Q: The target is the proofreading thioesterase EntH: MPRSYLDDVRRPGQTVNPLFAFLGVKPVALERERAVLELPFRPEFVQGGGVMAGGLLAALADEAMAHVVLANLEPGRRTATVEMSVRYFRPVLEGALTATAELVHAGRRIVSVEAQVRDAAGRLAAKASGSFFILEPKAP

The starting minibinder is: MTKMERVIIRAFEELKEEYGEEFENAKGDSEFEVEVEVDDDDYLAVFEIDDDGEITLTIKKLQ

Folding the sequences together gives this model.
């Protein structure tokens, strides 16, 4: 039975997403309704000033949004972020991050998505929204 | 790493290079724009700081 990227990326030791493997990102849920990604804490994620980098939170949110979009596409289809916005509510000093993404609206070519990033205590650290373009299938 | 994530990284780097301490010292009701190029596409990143000190980052591809 052919495997999909979404099945493979959830497997321990997976090689289909080297960035997730390198960062330690754990896909908790990759479903049509929502995608949940957890990023366990590492001291390397903290920037000067003792807080996690804002770019890291934005990147995790983007990955969560992209994965819920992928969960709503036929296997092999691709997507790309057209625009995104992130609002930061509080700094994160330590602990795991959890990004949860859900579809807002699925058009034919554009999918609107939102995400929340929460710290280990469940507090809202950031909220994101984005628009994703559904890329043309590659010619056979 | 996705293209947008490379854009995010470049945006924070350019913010620091172009505005440096001005952004770090901003008190509120402020806006900082940077343009970055990734894979021959140009993006506008806007960092806004509201009166409560909360930061919003918006990234949009330019045509």

A: All structures and binding effects discussed here are computed, not measured.

Q: The first step is p.Met1Leu/p.Ile8Gln/p.Thr58Lys/p.Ile59Trp. In the binder's first helix, Ile8 rests against target Gly55, Ala58 and Met84, and in its third strand, Ile59 pairs backbones with target Met84. Binder Met1 grazes target Leu19, and binder Thr58 grazes target Met84 and Ser85. What happens?

A: The combination is expected to hurt, and no reliable complex emerges. A polar glutamine in a nonpolar patch or a bulky tryptophan could be responsible, but the changes cannot be separated. The starting design remains the incumbent, the best so far.

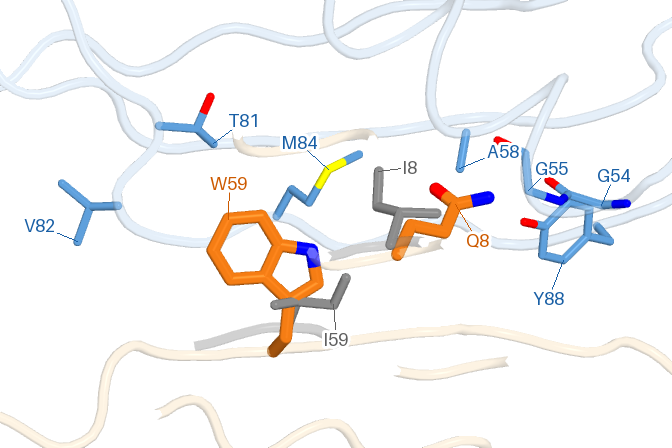
Changes p.Ile8Gln/p.Ile59Trp are overlaid on the earlier pose, with old side chains gray, new ones orange, and target residues including Gly55, Ala58 and Met84 blue. These views use one predicted model apiece and draw its polar contacts as dashes; only those that persist from model to model count as bonds in the text.

Q: What about p.Phe12Lys? This binder helix residue lies against target Gly54 and Gly55.

A: It is a predicted loss, with no dependable placement of the binder. Glycines leave the target's backbone exposed, and a flat ring probably covers it better than a flexible, charged chain.

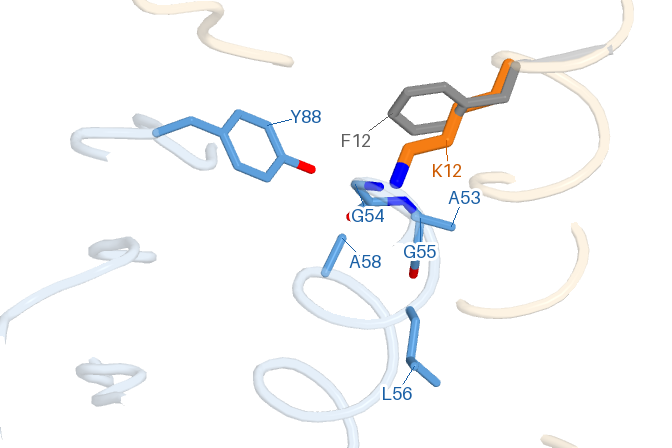
Change p.Phe12Lys is overlaid on the earlier pose by target Gly54 and Gly55.

Q: Binder Ile55, in the third strand, meets target Tyr88 through both backbone hydrogen bonding and packing. What does p.Ile55Val do?

A: It is predicted to be tolerated, and the incumbent stays. Valine keeps both interactions, so isoleucine's extra carbon seems dispensable.

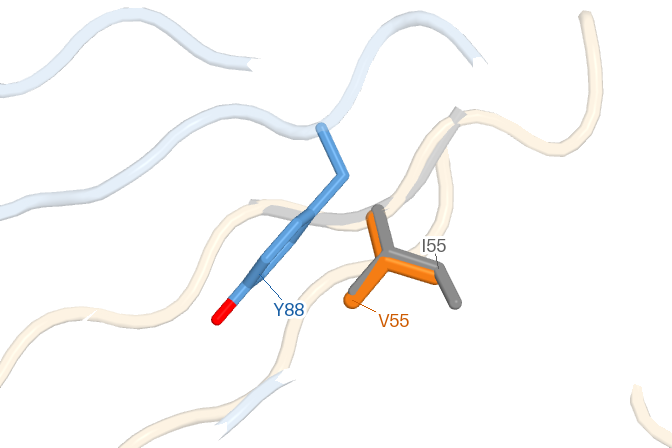
Change p.Ile55Val appears with target Tyr88.

Q: And p.Leu57Asn, where the same strand pairs with the backbone of target Val86?

A: This is predicted to weaken binding, and the docking becomes uncertain. Asparagine has the same backbone groups, but it is polar and less suited to strands, which may unsettle the pairing.

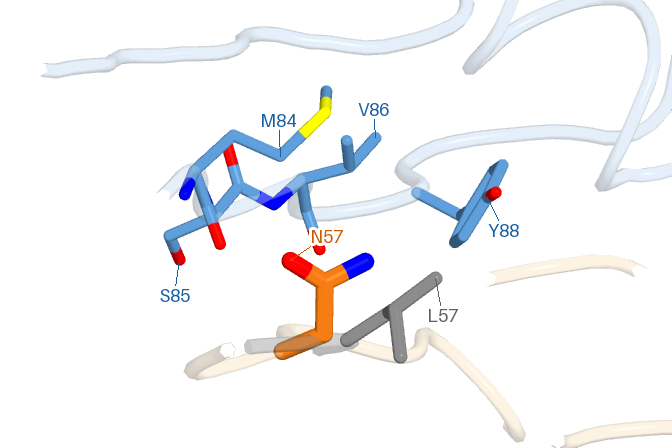
Change p.Leu57Asn is overlaid on the earlier pose by target Val86.

Q: Binder strand residues Asp50 and Glu54 form salt bridges with target Arg87, and Glu54 also touches target Phe89. How does p.Asp50Asn/p.Glu54Arg fare?

A: It is predicted to be damaging, leaving no trustworthy pose. Removing both negative charges and adding a positive one plausibly turns attraction to the target's arginine into repulsion.

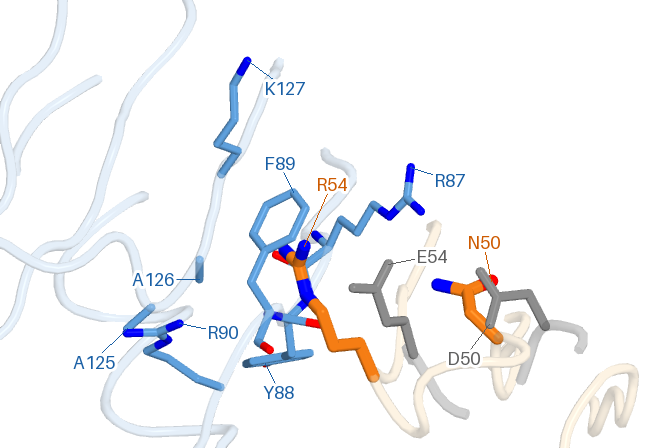
Changes p.Asp50Asn/p.Glu54Arg are overlaid on the earlier pose by target Arg87 and Phe89.

Q: Next is p.Thr2Asn/p.Ile8Trp. Binder loop residue Thr2 skims target Asp62 and Glu63, while binder Ile8 sits on target Gly55, Ala58 and Met84. What follows?

A: A predicted loss follows, without a clear binding arrangement. Tryptophan may be too large for the space isoleucine fills, though the loop change could contribute.

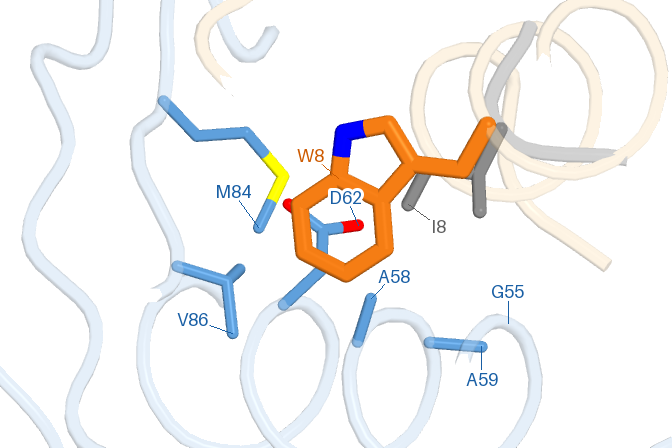
Change p.Ile8Trp is overlaid on the earlier pose by target Gly55, Ala58 and Met84.

Q: What of p.Thr2His/p.Met4Tyr/p.Lys61Ile? Besides that loop position, it alters binder Met4, nestled against target Asp62, Thr81 and Met84, and binder Lys61, which just reaches target Val82.

A: These changes are predicted to impair binding, and the pose is unreliable. A rigid tyrosine might not fit where methionine can bend, but its effect is not isolated.

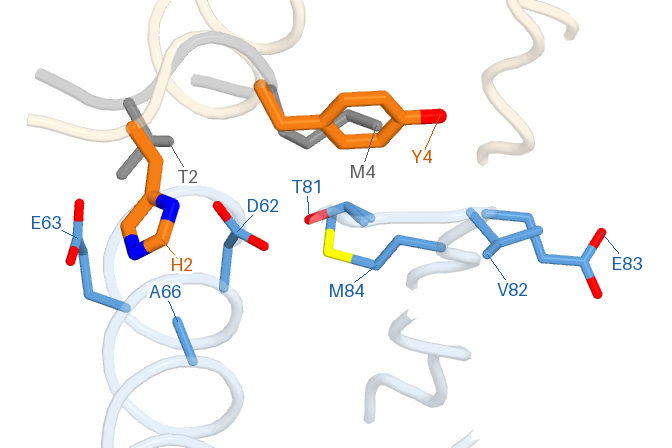
Changes p.Thr2His/p.Met4Tyr appear with target Asp62, Glu63, Thr81 and Met84.

Q: And p.Lys61Leu alone, at that light contact between the third strand and target Val82?

A: It is expected to help, and this design becomes the incumbent. Binder Leu61 forms a backbone hydrogen bond with target Val82, extending the strand pairing. A nonpolar side chain probably settles more readily beside valine and draws the backbone into place.

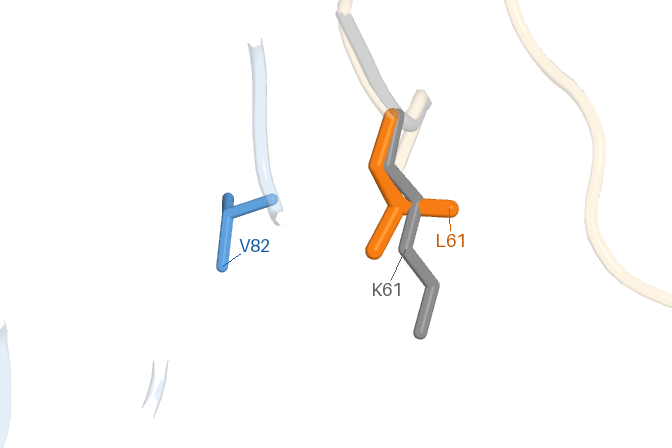
Change p.Lys61Leu appears with target Val82.

Q: Consider p.Phe12Asn/p.Ile55His/p.Lys60Leu. Binder Phe12 covers the target's glycine pair, binder Ile55 pairs with target Tyr88, and binder Lys60 brushes target Val82 and Glu83. How does it compare?

A: It is a large predicted loss, with no credible complex. Two nonpolar contact residues become polar at once, which may be the cause.

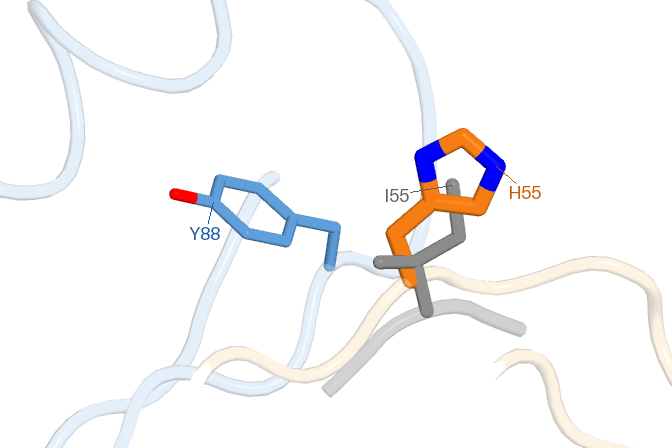
Change p.Ile55His is overlaid on the earlier pose by target Tyr88.

Q: In the binder's third strand, Thr56 lightly touches target Ser85, Val86 and Arg87, and Ile59 pairs with target Met84. What about p.Thr56Tyr/p.Ile59Lys?

A: This is expected to hurt badly, and the binder cannot be placed with confidence. Lysine may disrupt nonpolar packing that supports the strand, although tyrosine could share the blame.

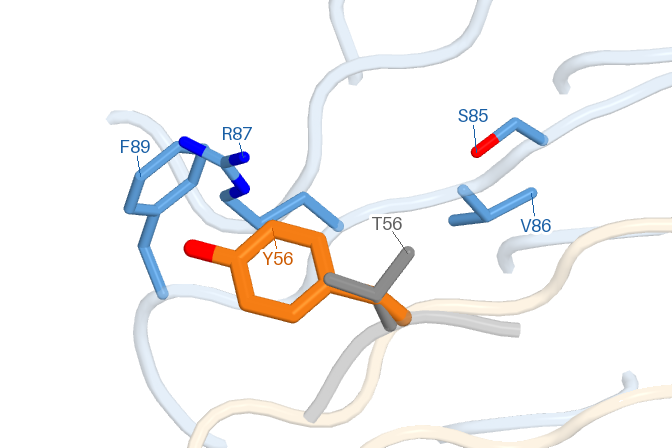
Change p.Thr56Tyr is overlaid on the earlier pose by target Ser85, Val86 and Arg87.

Q: Now take p.Met4Asp/p.Glu5Tyr/p.Ile8His/p.Ile59Tyr. The three binder helix residues together contact target Gly55, Ala58, Ala59, Asp62, Glu63, Thr81 and Met84, and binder Ile59 pairs with that methionine. What is predicted?

A: The set is predicted to be severely damaging, and no convincing pose remains. Placing aspartate near target Asp62 while crowding the interface with rings probably spoils both charge and shape matching.

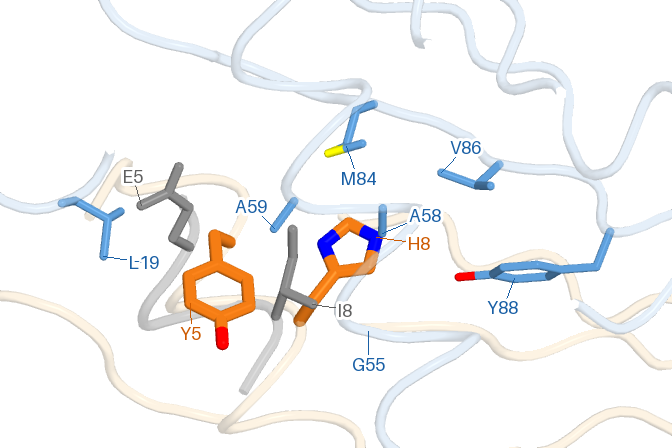
Changes p.Glu5Tyr/p.Ile8His are overlaid on the earlier pose by target Gly55, Ala58 and Ala59.

Q: What does p.Phe12Tyr do, adding a hydroxyl to the ring over target Gly54 and Gly55?

A: It is predicted to weaken binding sharply, leaving the docking unresolved. The hydroxyl may lack room or a hydrogen-bond partner. Together with the lysine result, this suggests a snug, nonpolar site.

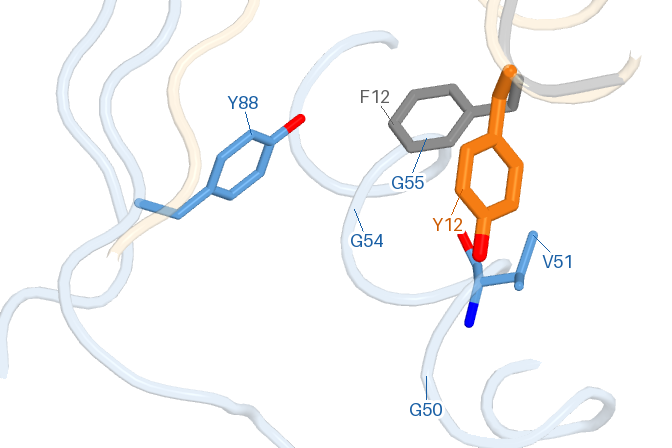
Change p.Phe12Tyr is overlaid on the earlier pose by target Val51, Gly54 and Gly55.

Q: Binder Glu5 leans on target Ala59 and Glu63, close to the negative charges of target Asp62 and Glu63. Binder Glu24 has no lasting target contact. How about p.Glu5Asp/p.Glu24Asp?

A: It is a predicted gain, and both changes carry forward. Binder Asp5 leaves target Ala59 but still touches target Glu63 and stays near both acids. Binder Met1 now rests on target Leu19, while binder Thr58 loses a hydrogen bond to target Ser85. These mixed shifts do not clearly explain the gain.

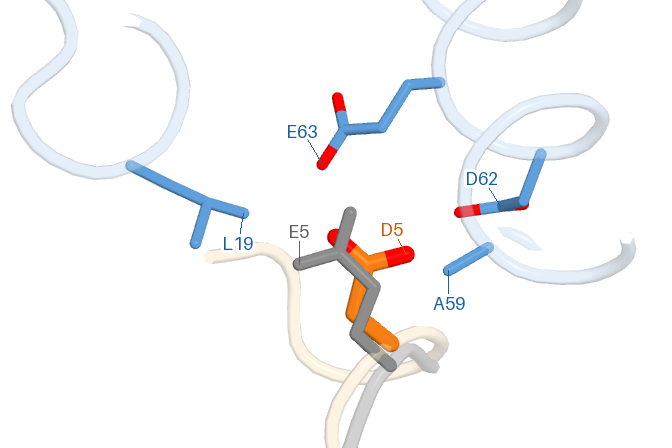
Change p.Glu5Asp appears with target Leu19, Ala59, Asp62 and Glu63.

Q: Then p.Asp5Gln/p.Glu54Thr replaces that aspartate beside the target's acids and a glutamate bridging to target Arg87. What results?

A: It is predicted to impair binding greatly. Binder Gln5 gains a hydrogen bond to target Glu63, but binder Thr54 touches target Arg87 without a salt bridge, and binder Thr2 loses the hydrogen bond it has to target Asp62 in the incumbent. Those losses together may outweigh any relief from repulsion.

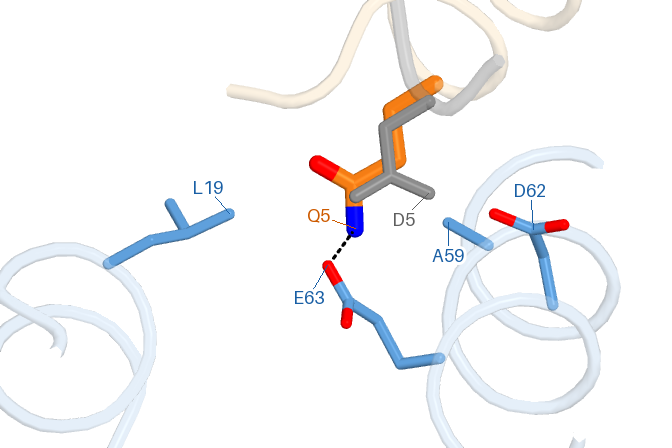
Change p.Asp5Gln appears with target Asp62 and Glu63.

Q: And p.Thr2Ser/p.Ile9Phe/p.Asp29Asn? Binder Thr2 bonds to target Asp62, while the binder's helical Ile9 and first-strand Asp29 make no consistent target contact.

A: This is predicted to be advantageous and becomes the incumbent. Binder Ser2 hydrogen-bonds to target Glu63, and binder Phe9 reaches target Gly55, Leu56 and Ala59, though binder Thr58 stops packing against target Ser85. The added nonpolar coverage is a plausible cause, but no step isolates it.

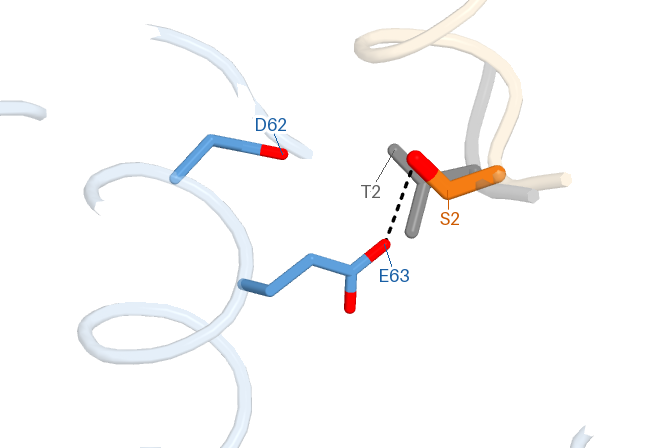
Change p.Thr2Ser appears with target Asp62 and Glu63.

Q: What about p.Lys3Gln/p.Glu14Leu/p.Ile49Val/p.Ile55Val? Of these binder residues, only Ile55 steadily contacts the target, at Tyr88.

A: The set is predicted to strengthen binding, and all four changes are kept. Binder Val55 retains the backbone bond and packing with target Tyr88, so the contacts offer no explanation. Since that change alone is neutral in the earlier step, the others may act through the binder's own fold.

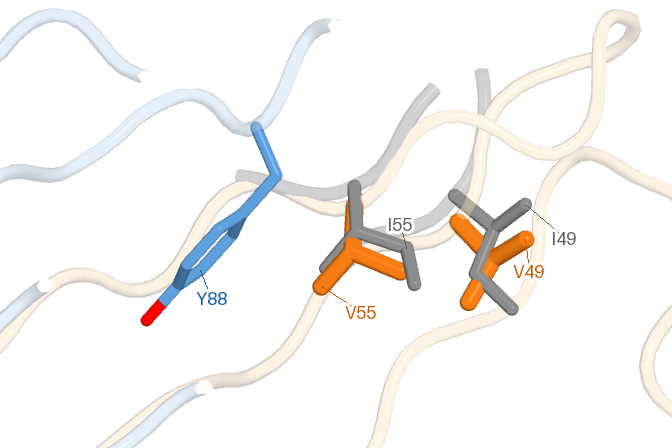
Changes p.Ile49Val/p.Ile55Val appear with target Tyr88.

Q: How does p.Glu54Asp/p.Thr56Met fare? Binder Glu54 bridges to target Arg87, and binder Thr56 grazes target Ser85 through Arg87.

A: It is predicted to be neutral, so the incumbent stands. Binder Asp54 loses the bridge and only brushes target Tyr88, while binder Met56 lies against target Arg87. The new packing may offset the lost charge pair.

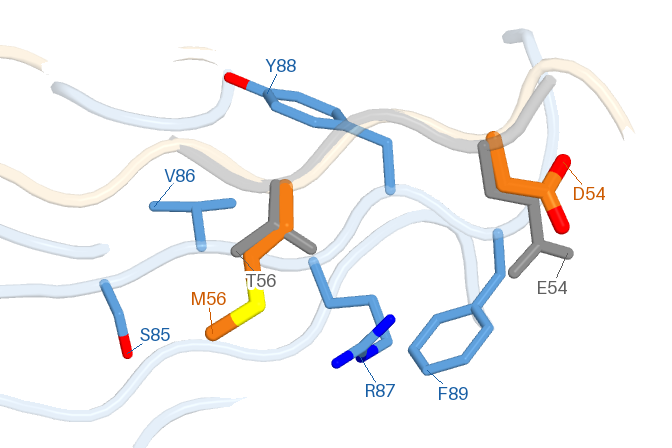
Changes p.Glu54Asp/p.Thr56Met appear with target Arg87 and Tyr88.

Q: Which design is best overall?

A: The one carrying p.Thr2Ser/p.Lys3Gln/p.Glu5Asp/p.Ile9Phe/p.Glu14Leu/p.Glu24Asp/p.Asp29Asn/p.Ile49Val/p.Ile55Val/p.Lys61Leu. It shows a large predicted gain over the start, with a confidently modelled interface.

Its sequence is: MSQMDRVIFRAFELLKEEYGEEFDNAKGNSEFEVEVEVDDDDYLAVFEVDDDGEVTLTIKLLQ

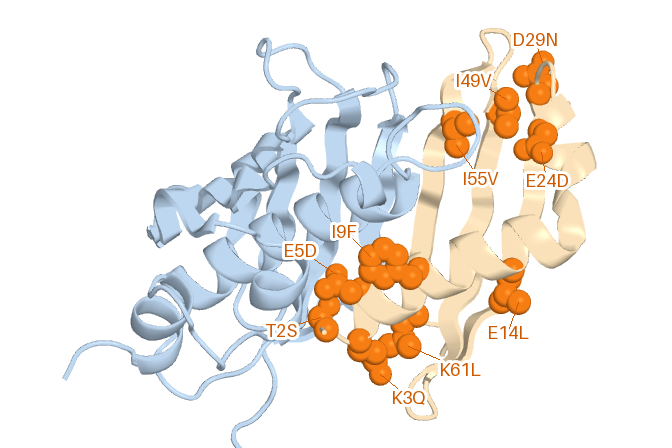
The final complex shows the target in pale blue, the binder in pale orange, and side chains that differ from the start as orange spheres.

Q: What does this target want from a binder?

A: The predictions favor a strand whose positions 55, 57, 59 and 61 pair with the backbone of target Tyr88, Val86, Met84 and Val82. Aliphatic side chains suit it: valine or isoleucine at 55, leucine at 57 and 61, and isoleucine at 59.

They also favor a nonpolar helix face, with binder Met4 and Ile8 against target Met84, binder Phe12 over the target's glycine pair, and probably binder Phe9 beside target Leu56. Around this core, the favored design has acids at 50 and 54 facing target Arg87, and a small hydrogen-bonding residue at 2 near target Asp62 and Glu63. Aspartate at binder position 5 is acceptable despite those nearby acids.

The predictions argue against lysine or even tyrosine at binder position 12, and asparagine at 57. Less certainly, because the changes come in groups, they disfavor polar or bulky replacements at 4, 8 and 59, and removing the negative charge that faces target Arg87.